# An antibody Fv against a YcfA family protein

Our target was a small protein of the YcfA family, with this sequence: MKKISPTDWKTQVRIFEKAGCTFIRQSGDHLIFHHPSAKRAVVIPRYDEVPVTIILNNMKTIGMTREDYLRQIHE

The binder was an antibody Fv with a heavy chain (HC) and a light chain (LC), and it started as: VH: QVQLVQSGAEVKKPGSSVKVSCKASGYTLTYHDMHWVRQAPGQGLEWIGVIDVYYNWRAYNQKFKGRATITADKSTSTAYMELSSLRSEDTAVYYCARIRDYGGEDGKDLDVWGQGTLVTVSS VL: QIQLTQSPSSLSASVGDRVTITCSASSSRKYMYWYQQKPGKAPKAWIYKTSNLDSGVPSRFSGSGSGTDYTLTISSLQPEDFATYYCQQSKNDKFTFGGGTKVEIK

Backbone model:
């Protein structure tokens, strides 16, 4: 069984931009993205290790499934 | 081939500001974060801050408490560092330097440095 | 904030000596980076990701370490190795440098 693990911020940006997110602005140490299907911003902290809790929350925000995410991480 | 060329030496009075430029050539400015580092005479290296030009993202050493401002102009491939409210202890050589790696865990160091800009703060 | 402590702050050694410089981090790091700086010149990237020599760095240089303790070693000191060496770490794209180690040739 594959787990969702922490990644660097650039991996998160690649995945979420490919899923349709577009960059809006910086807020402190965070990058703020828009997704047309979301009611909330996608927020990616500029960390060496982005916590899984943030990854899961951003997936939920745009309706990305675990399966879709795991497929993208391994490309 | 990759090169960072900085503006010339400056002599400043206390309380004034200085803006140092760093022109990049041989690569695309948005692919490598730009750092600024200073070195007071006879002293070690001190990190000032960084800009990610692609995202216009910035971070600073808290020591400067909002006195440092890092910017970039993509159209001229030039980065800038402005330091305000200058004091005598701000006398130093100021360097721009680019990060080696554009992503991932690899290369979180500064592979290309500018020649340095001496800023002298004296009354 | 991560603090880096370099040791020694300076040393003097003879041509042909084995020289070891240490860098201790206040918390565990994945990698350490090293620069060489000669008087009046900008620093040069020297060793990256702990053990990789930058282009043009002589094979007598090596880097090693893990966790909090890192070293730069010169297996046979040469006159051109007179310089100050700095370690550096990155955490969330924010940098800290060690205080430097000045190497002098007898």
């Amino acid at each position: 069984m594959k787990k969702i693990s922490p990644t660097d911020w650039k991996t998160q940006v690649r995945i979420f931009e490919k899923a349709g997110c577009t960059f809006i602005r910086q807020s402190g140490d965070h990058l703020i993205f828009h997704h047309p299907s979301a009611k909330r911003a996608v927020v990616i902290p500029r960390y060496d290790e982005v916590p899984v809790t943030i990854i899961l929350n951003n997936m939920k925000t745009i309706g990305m499934t675990r399966e879709d995410y795991l497929r993208q991480i391994h490309e | 081939q990759v090169q960072l060329v900085q503006s010339g030496a400056e002599v400043k009075k206390p309380g004034s500001s200085v803006k140092v430029s760093c022109k990049a050539s041989g690569y695309t400015l948005t692919y490598h974060d730009m750092h600024w580092v200073r070195q007071a005479p006879g002293q070690g290296l001190e990190w000032i801050g960084v800009i990610d030009v692609y995202y216009n993202w910035r971070a600073y050493n808290q020591k400067f408490k909002g006195r440092a401002t890092i910017t970039a102009d993509k159209s001229t491939s030039t980065a800038y560092m402005e330091l305000s409210s200058l004091r005598s202890e701000d006398t130093a050589v100021y360097y721009c330097a680019r990060i080696r790696d554009y992503g991932g865990e690899d290369g979180k160091d500064l592979d290309v440095w500018g020649q340095g800009t001496l800023v002298t703060v004296s009354s | 904030q991560i603090q880096l402590t370099q040791s020694p702050s300076s040393l003097s050694a003879s041509v042909g000596d084995r020289v070891t410089i240490t860098c201790s981090a206040s918390s565990s790091r994945k990698y350490m980076y090293w620069y060489q700086q000669k008087p009046g010149k900008a620093p040069k990237a020297w060793i990256y990701k702990t053990s990789n020599l930058d282009s043009g760095v002589p094979s007598r240089f090596s880097g090693s370490g893990s966790g909090t303790d890192y070293t730069l070693t010169i297996s046979s000191l040469q006159p051109e190795d007179f310089a100050t060496y700095y370690c550096q770490q990155s955490k969330n794209d924010k940098f800290t440098f060690g205080g430097g180690t000045k190497v002098e040739i007898k």

The site on the target combined a helix bearing W9, K10 and E17, strands bearing F23, Q26, L31 and F33, and the loop residues D8, G28, D29, R46, Y47 and D48. Numbering runs sequentially along each chain and follows no antibody scheme. All the structures and binding effects I describe were predicted by computer, and none was measured at the bench.

Each design made one change to the best design so far, which I will call the parent.

## The heavy chain loops and the target helix

We begin in CDR-H3 with HC D106Q, which outperformed the start in silico by a wide margin. The aspartate had made no lasting contact, whereas the glutamine hydrogen-bonded to target W9 and lay against K10. The gain could have come from those contacts or from removing a negative charge near target D8, and this comparison could not separate the two. The design became the parent.

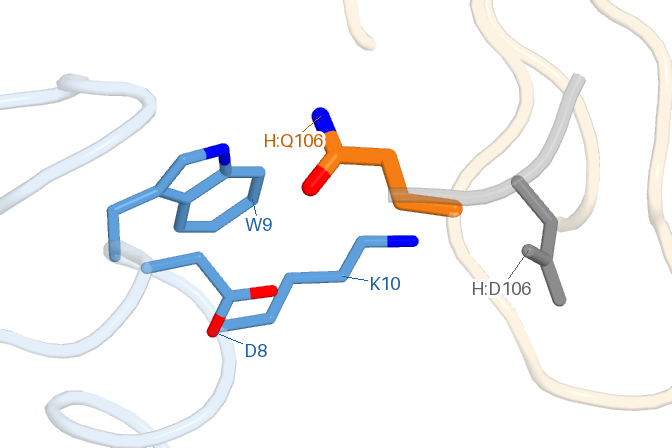
HC D106Q, with the old side chain in gray, the new one in orange and target D8, W9 and K10 in blue. These views use one predicted model apiece and draw its polar contacts as dashes; the description keeps to bonds found in a majority of the models.

With HC Y55R, in CDR-H2, predicted binding was far weaker. The tyrosine had nestled against target W9, F23, L31 and F33 and hydrogen-bonded to E17. The arginine design could not be placed reliably, so I can only infer that a flexible, charged side chain was a poor substitute for a ring on this hydrophobic patch.

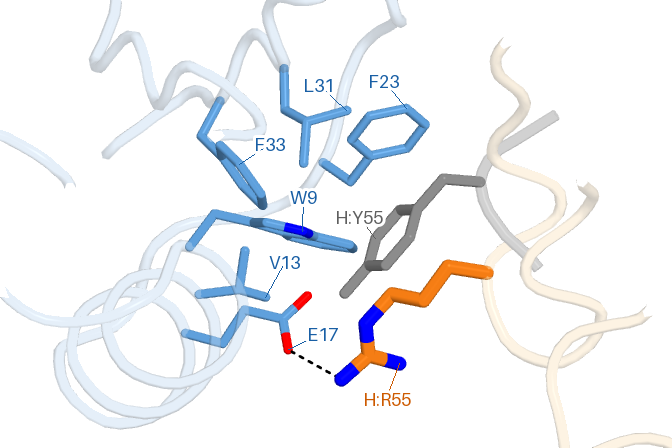
HC Y55R with target W9, V13, E17, F23, L31 and F33.

## CDR-L3 and CDR-H3

LC N92G, in CDR-L3, was predicted to be strongly deleterious. The asparagine had rested on target Y47, with hydrogen bonds from its backbone to D48 and from its side chain to the D48 backbone. Glycine gave no trustworthy model of the complex. Losing the side chain and loosening the loop may both have mattered.

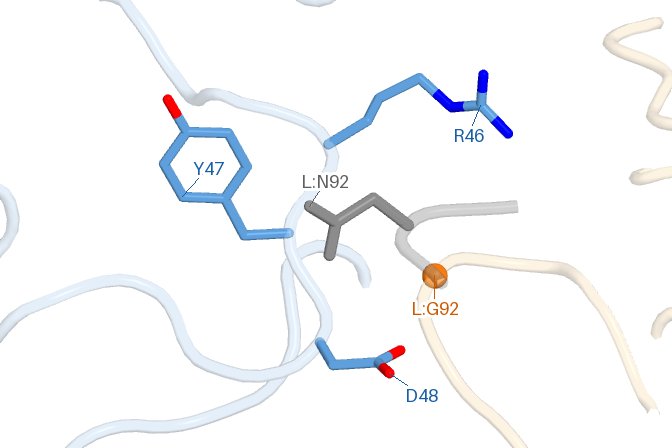
LC N92G beside target R46, Y47 and D48.

Back in CDR-H3, HC Q106F made the modelled interaction much weaker. Phenylalanine lay against target D8 and K10 but lost the glutamine's hydrogen bond to W9. A bulky hydrophobic ring probably sat poorly between two charged residues, and glutamine stayed.

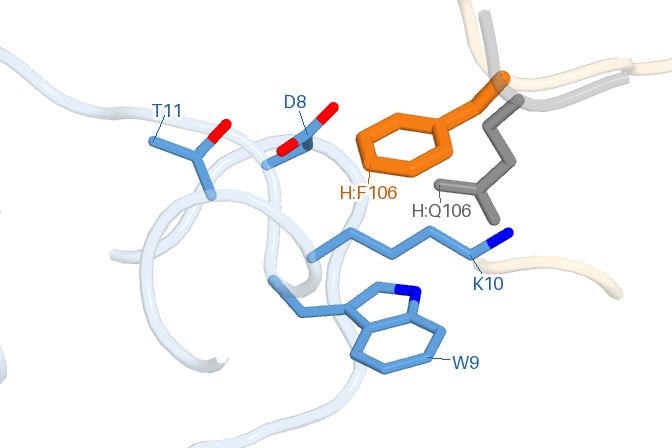
HC Q106F with target D8, W9, K10 and T11.

LC D93S, in CDR-L3, was expected to enhance affinity. The aspartate had formed a salt bridge with target R46 and a hydrogen bond to W9, but it also sat close to the negative D48. Serine kept a hydrogen bond to R46 without that charge, and target W9 now leaned on HC Q106 instead of HC Y55. Relief from repulsion apparently outweighed the lost salt bridge, and this change was carried forward.

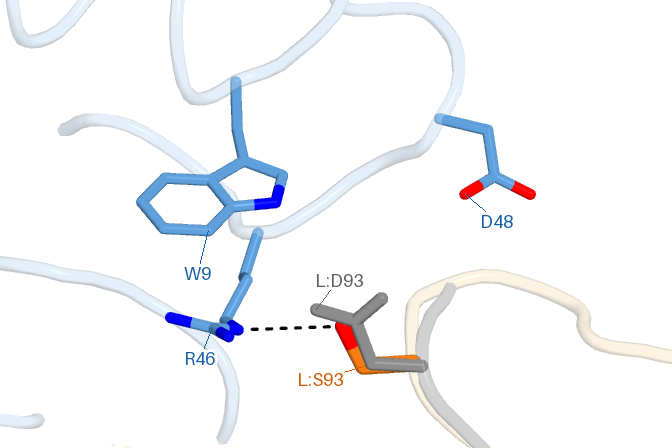
LC D93S among target W9, R46 and D48.

Against this new parent, HC Q106R was predicted to be neutral. Arginine gave up the glutamine's contacts with target W9 and K10 and found no steady partner, while HC Y102 came to rest on both residues. Either the tyrosine compensated, or the glutamine's contacts had been worth little.

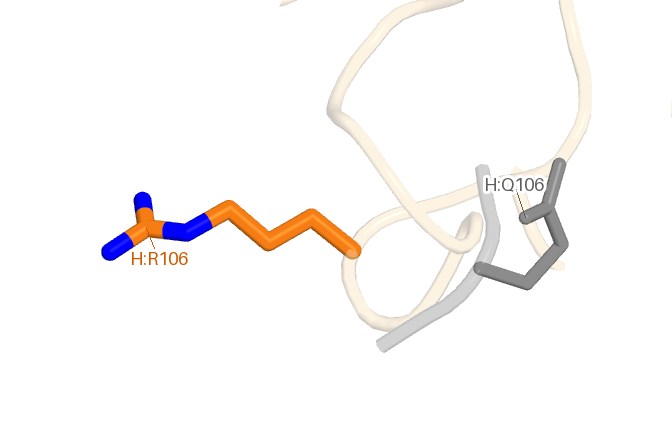
HC Q106R, with no target residue near enough to be drawn.

## CDR-H2, CDR-L3 and the target's strands and loops

HC W57T, in CDR-H2, underperformed badly in silico. The tryptophan had spanned target Q26, D29, L31 and R46 and hydrogen-bonded to the D29 backbone. With threonine, no dependable binding arrangement emerged, presumably because so small a side chain could not bridge that surface.

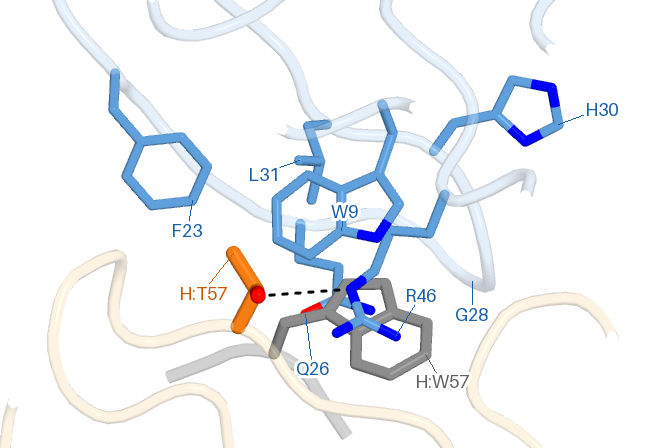
HC W57T with target W9, F23, Q26, G28, H30, L31 and R46.

LC N92S was expected to reduce affinity sharply. Serine still touched target Y47 and kept its own backbone hydrogen bond to D48, but the side-chain bond to the D48 backbone was gone. HC W57 also lost its bond to the target D29 backbone. I would infer that serine, although polar, lacked the asparagine's reach.

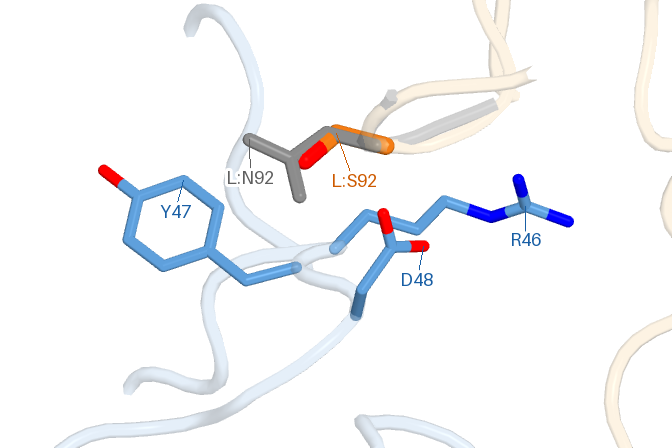
LC N92S next to target R46, Y47 and D48.

For HC R58Y, in CDR-H2, predicted binding was weaker. Both residues hydrogen-bonded to target Q26 through their backbone, so the visible differences lay elsewhere. HC Y55 gained contact with target W9 and HC Q106 a backbone bond to D8, while HC W57 lost its bond to the D29 backbone. That mixed exchange did not clearly explain the result.

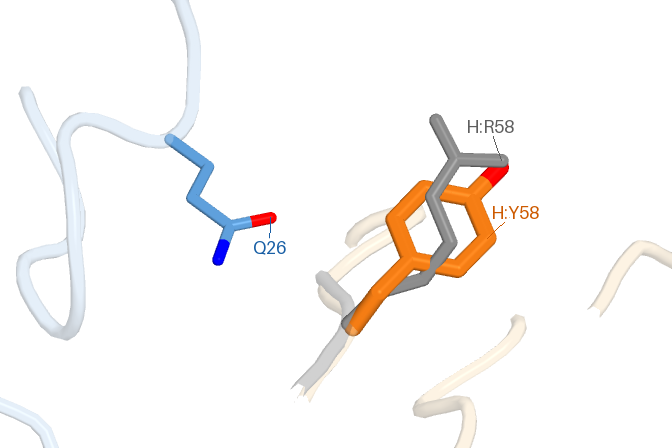
HC R58Y alongside target Q26.

The modelled interaction got far weaker with HC W57H. Histidine is aromatic and can donate a hydrogen bond, as tryptophan can, yet the position of this design on the target remained uncertain. Together with the threonine result, this suggested that covering the surface from target Q26 to R46 took the full breadth of the indole.

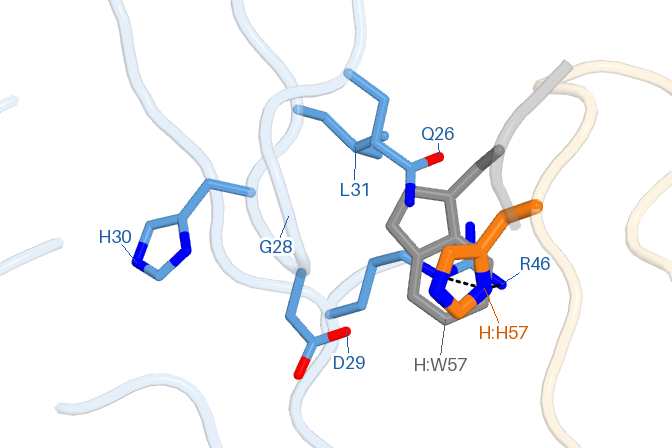
HC W57H with target Q26, G28, D29, H30, L31 and R46.

## The charged residues around the site

HC G104N, in CDR-H3, left predicted binding about where it was. Glycine had only grazed target K10, and asparagine merely brushed D8, K10, T11 and R14. Elsewhere, HC Y55 and W57 each gained and lost contacts, with Y55 giving up its hydrogen bond to target E17. The position seemed peripheral, and the parent was kept.

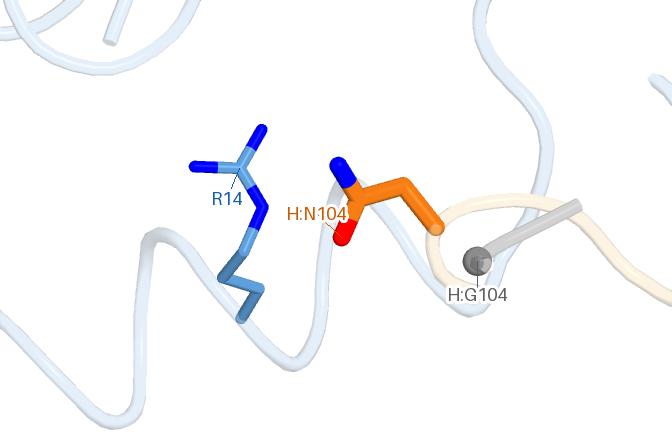
HC G104N near target R14.

LC K94R, in CDR-L3, outperformed the parent in silico. Lysine and arginine both formed a salt bridge with target D29, though arginine's flat guanidinium group may have paired better with the carboxylate. HC W57 also readjusted, bonding to target D29 and the G28 backbone while letting go of Q26 and the D29 backbone, and HC Y55 traded target F33 for W9. Some of the benefit may therefore have been indirect. This design became the parent.

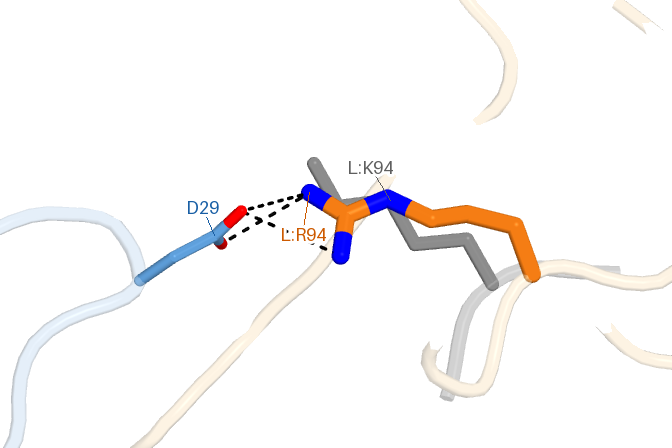
LC K94R facing target D29.

In CDR-H1, HC D33E performed on a par with that parent in silico. Both acids formed a salt bridge with target R46, which suggested that the pairing tolerated the extra length. Other shifts, including a new salt bridge from HC K108 to target D48 and a lost hydrogen bond from HC Q106 to R46, brought no net advantage. Aspartate stayed.

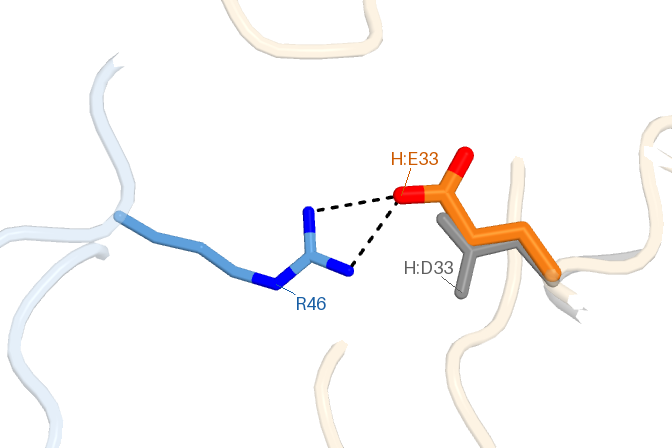
HC D33E facing target R46.

HC K108S, in CDR-H3, was predicted to be highly deleterious. The lysine had made only glancing contact with target D48, and serine scarcely reached D29. However, the binder shifted on the target, and HC W57 lost its hold on G28 and D29. The lysine's direct contacts did not explain so large an effect. It may have supported the loop's shape or offset nearby negative charge.

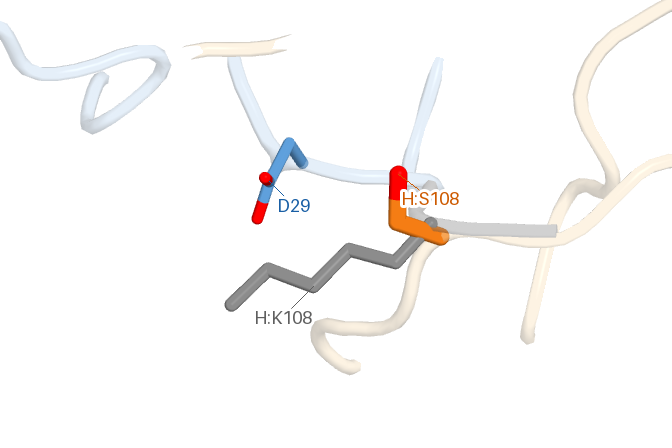
HC K108S near target D29.

## The target's Y47 loop and W9

LC N92H gave much weaker predicted binding. Histidine reproduced the asparagine's contacts with target Y47 and D48 and even added packing against D48. Across the interface, HC W57 exchanged its hydrogen bonds to target G28 and D29 for contact with Q26 and L31, and HC Y55 moved from W9 to F33. The local contacts offered no explanation, although the larger ring may have disturbed the overall fit.

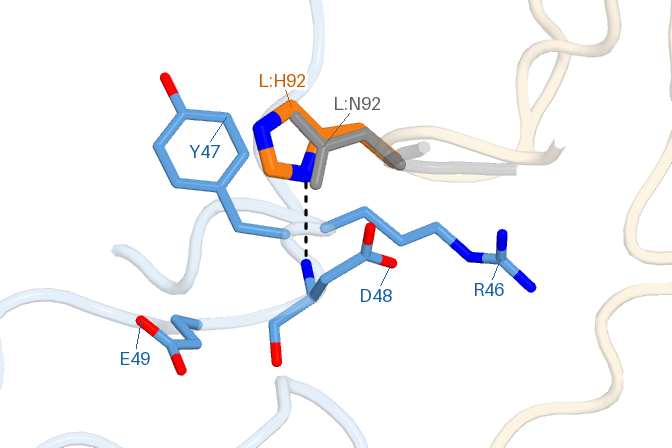
LC N92H with target R46, Y47, D48 and E49.

HC Q106A was expected to leave affinity essentially unchanged, and it was not carried forward. Alanine kept the backbone hydrogen bond to target D8 but lost the glutamine's bonds to W9 and R46 and its packing on W9. Meanwhile, HC K108 gained a salt bridge with target D48. Since both alanine and arginine matched glutamine, the earlier gain here probably owed more to removing aspartate than to anything glutamine added.

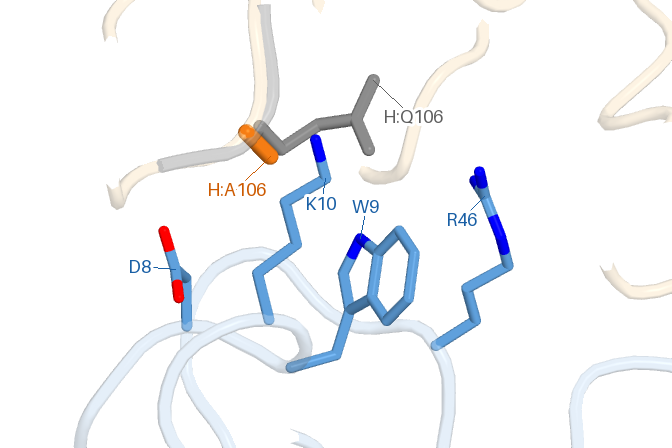
HC Q106A with target D8, W9, K10 and R46.

## The whole interface

The best design was HC D106Q + LC D93S + LC K94R. It far outperformed the start in silico, its interface was predicted with confidence, and its sequence was: VH: QVQLVQSGAEVKKPGSSVKVSCKASGYTLTYHDMHWVRQAPGQGLEWIGVIDVYYNWRAYNQKFKGRATITADKSTSTAYMELSSLRSEDTAVYYCARIRDYGGEQGKDLDVWGQGTLVTVSS VL: QIQLTQSPSSLSASVGDRVTITCSASSSRKYMYWYQQKPGKAPKAWIYKTSNLDSGVPSRFSGSGSGTDYTLTISSLQPEDFATYYCQQSKNSRFTFGGGTKVEIK

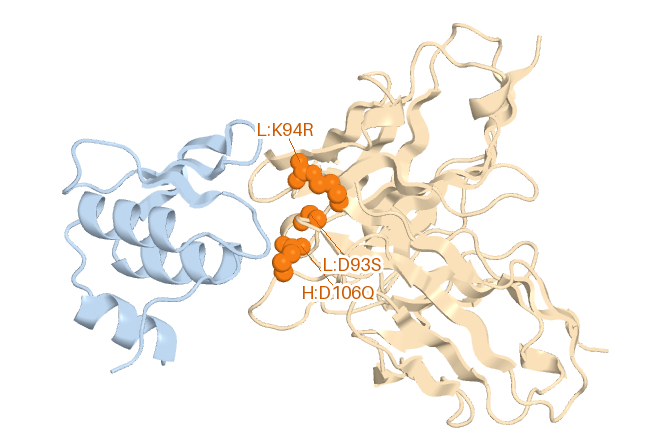
The final complex, with the target in pale blue, the binder in pale orange and the side chains that differ from the start as orange spheres.

So what did this target want from a binder? The predictions favored two large aromatics in CDR-H2: HC Y55 on the hydrophobic patch of target W9, F23 and L31, and HC W57 between the D29 loop and R46. They also favored asparagine at LC 92, against target Y47 and D48, where glycine, serine and histidine all fell far short.

Around those anchors, the models favored well-placed charge. Target R46 paired with the acids at HC 33 and HC 52, with either aspartate or glutamate serving at HC 33, and target D29 was better matched by arginine than lysine at LC 94. Neutral serine was preferred at LC 93, and lysine at HC 108 despite its slight contact. HC 104 accepted glycine or asparagine, and HC 106 accepted glutamine, arginine or alanine.

The predictions argued against shrinking HC W57, putting arginine in place of HC Y55, or swapping HC R58 for tyrosine. They also disfavored aspartate or phenylalanine at HC 106, and an aspartate at LC 93, where reaching target R46 meant sitting beside D48.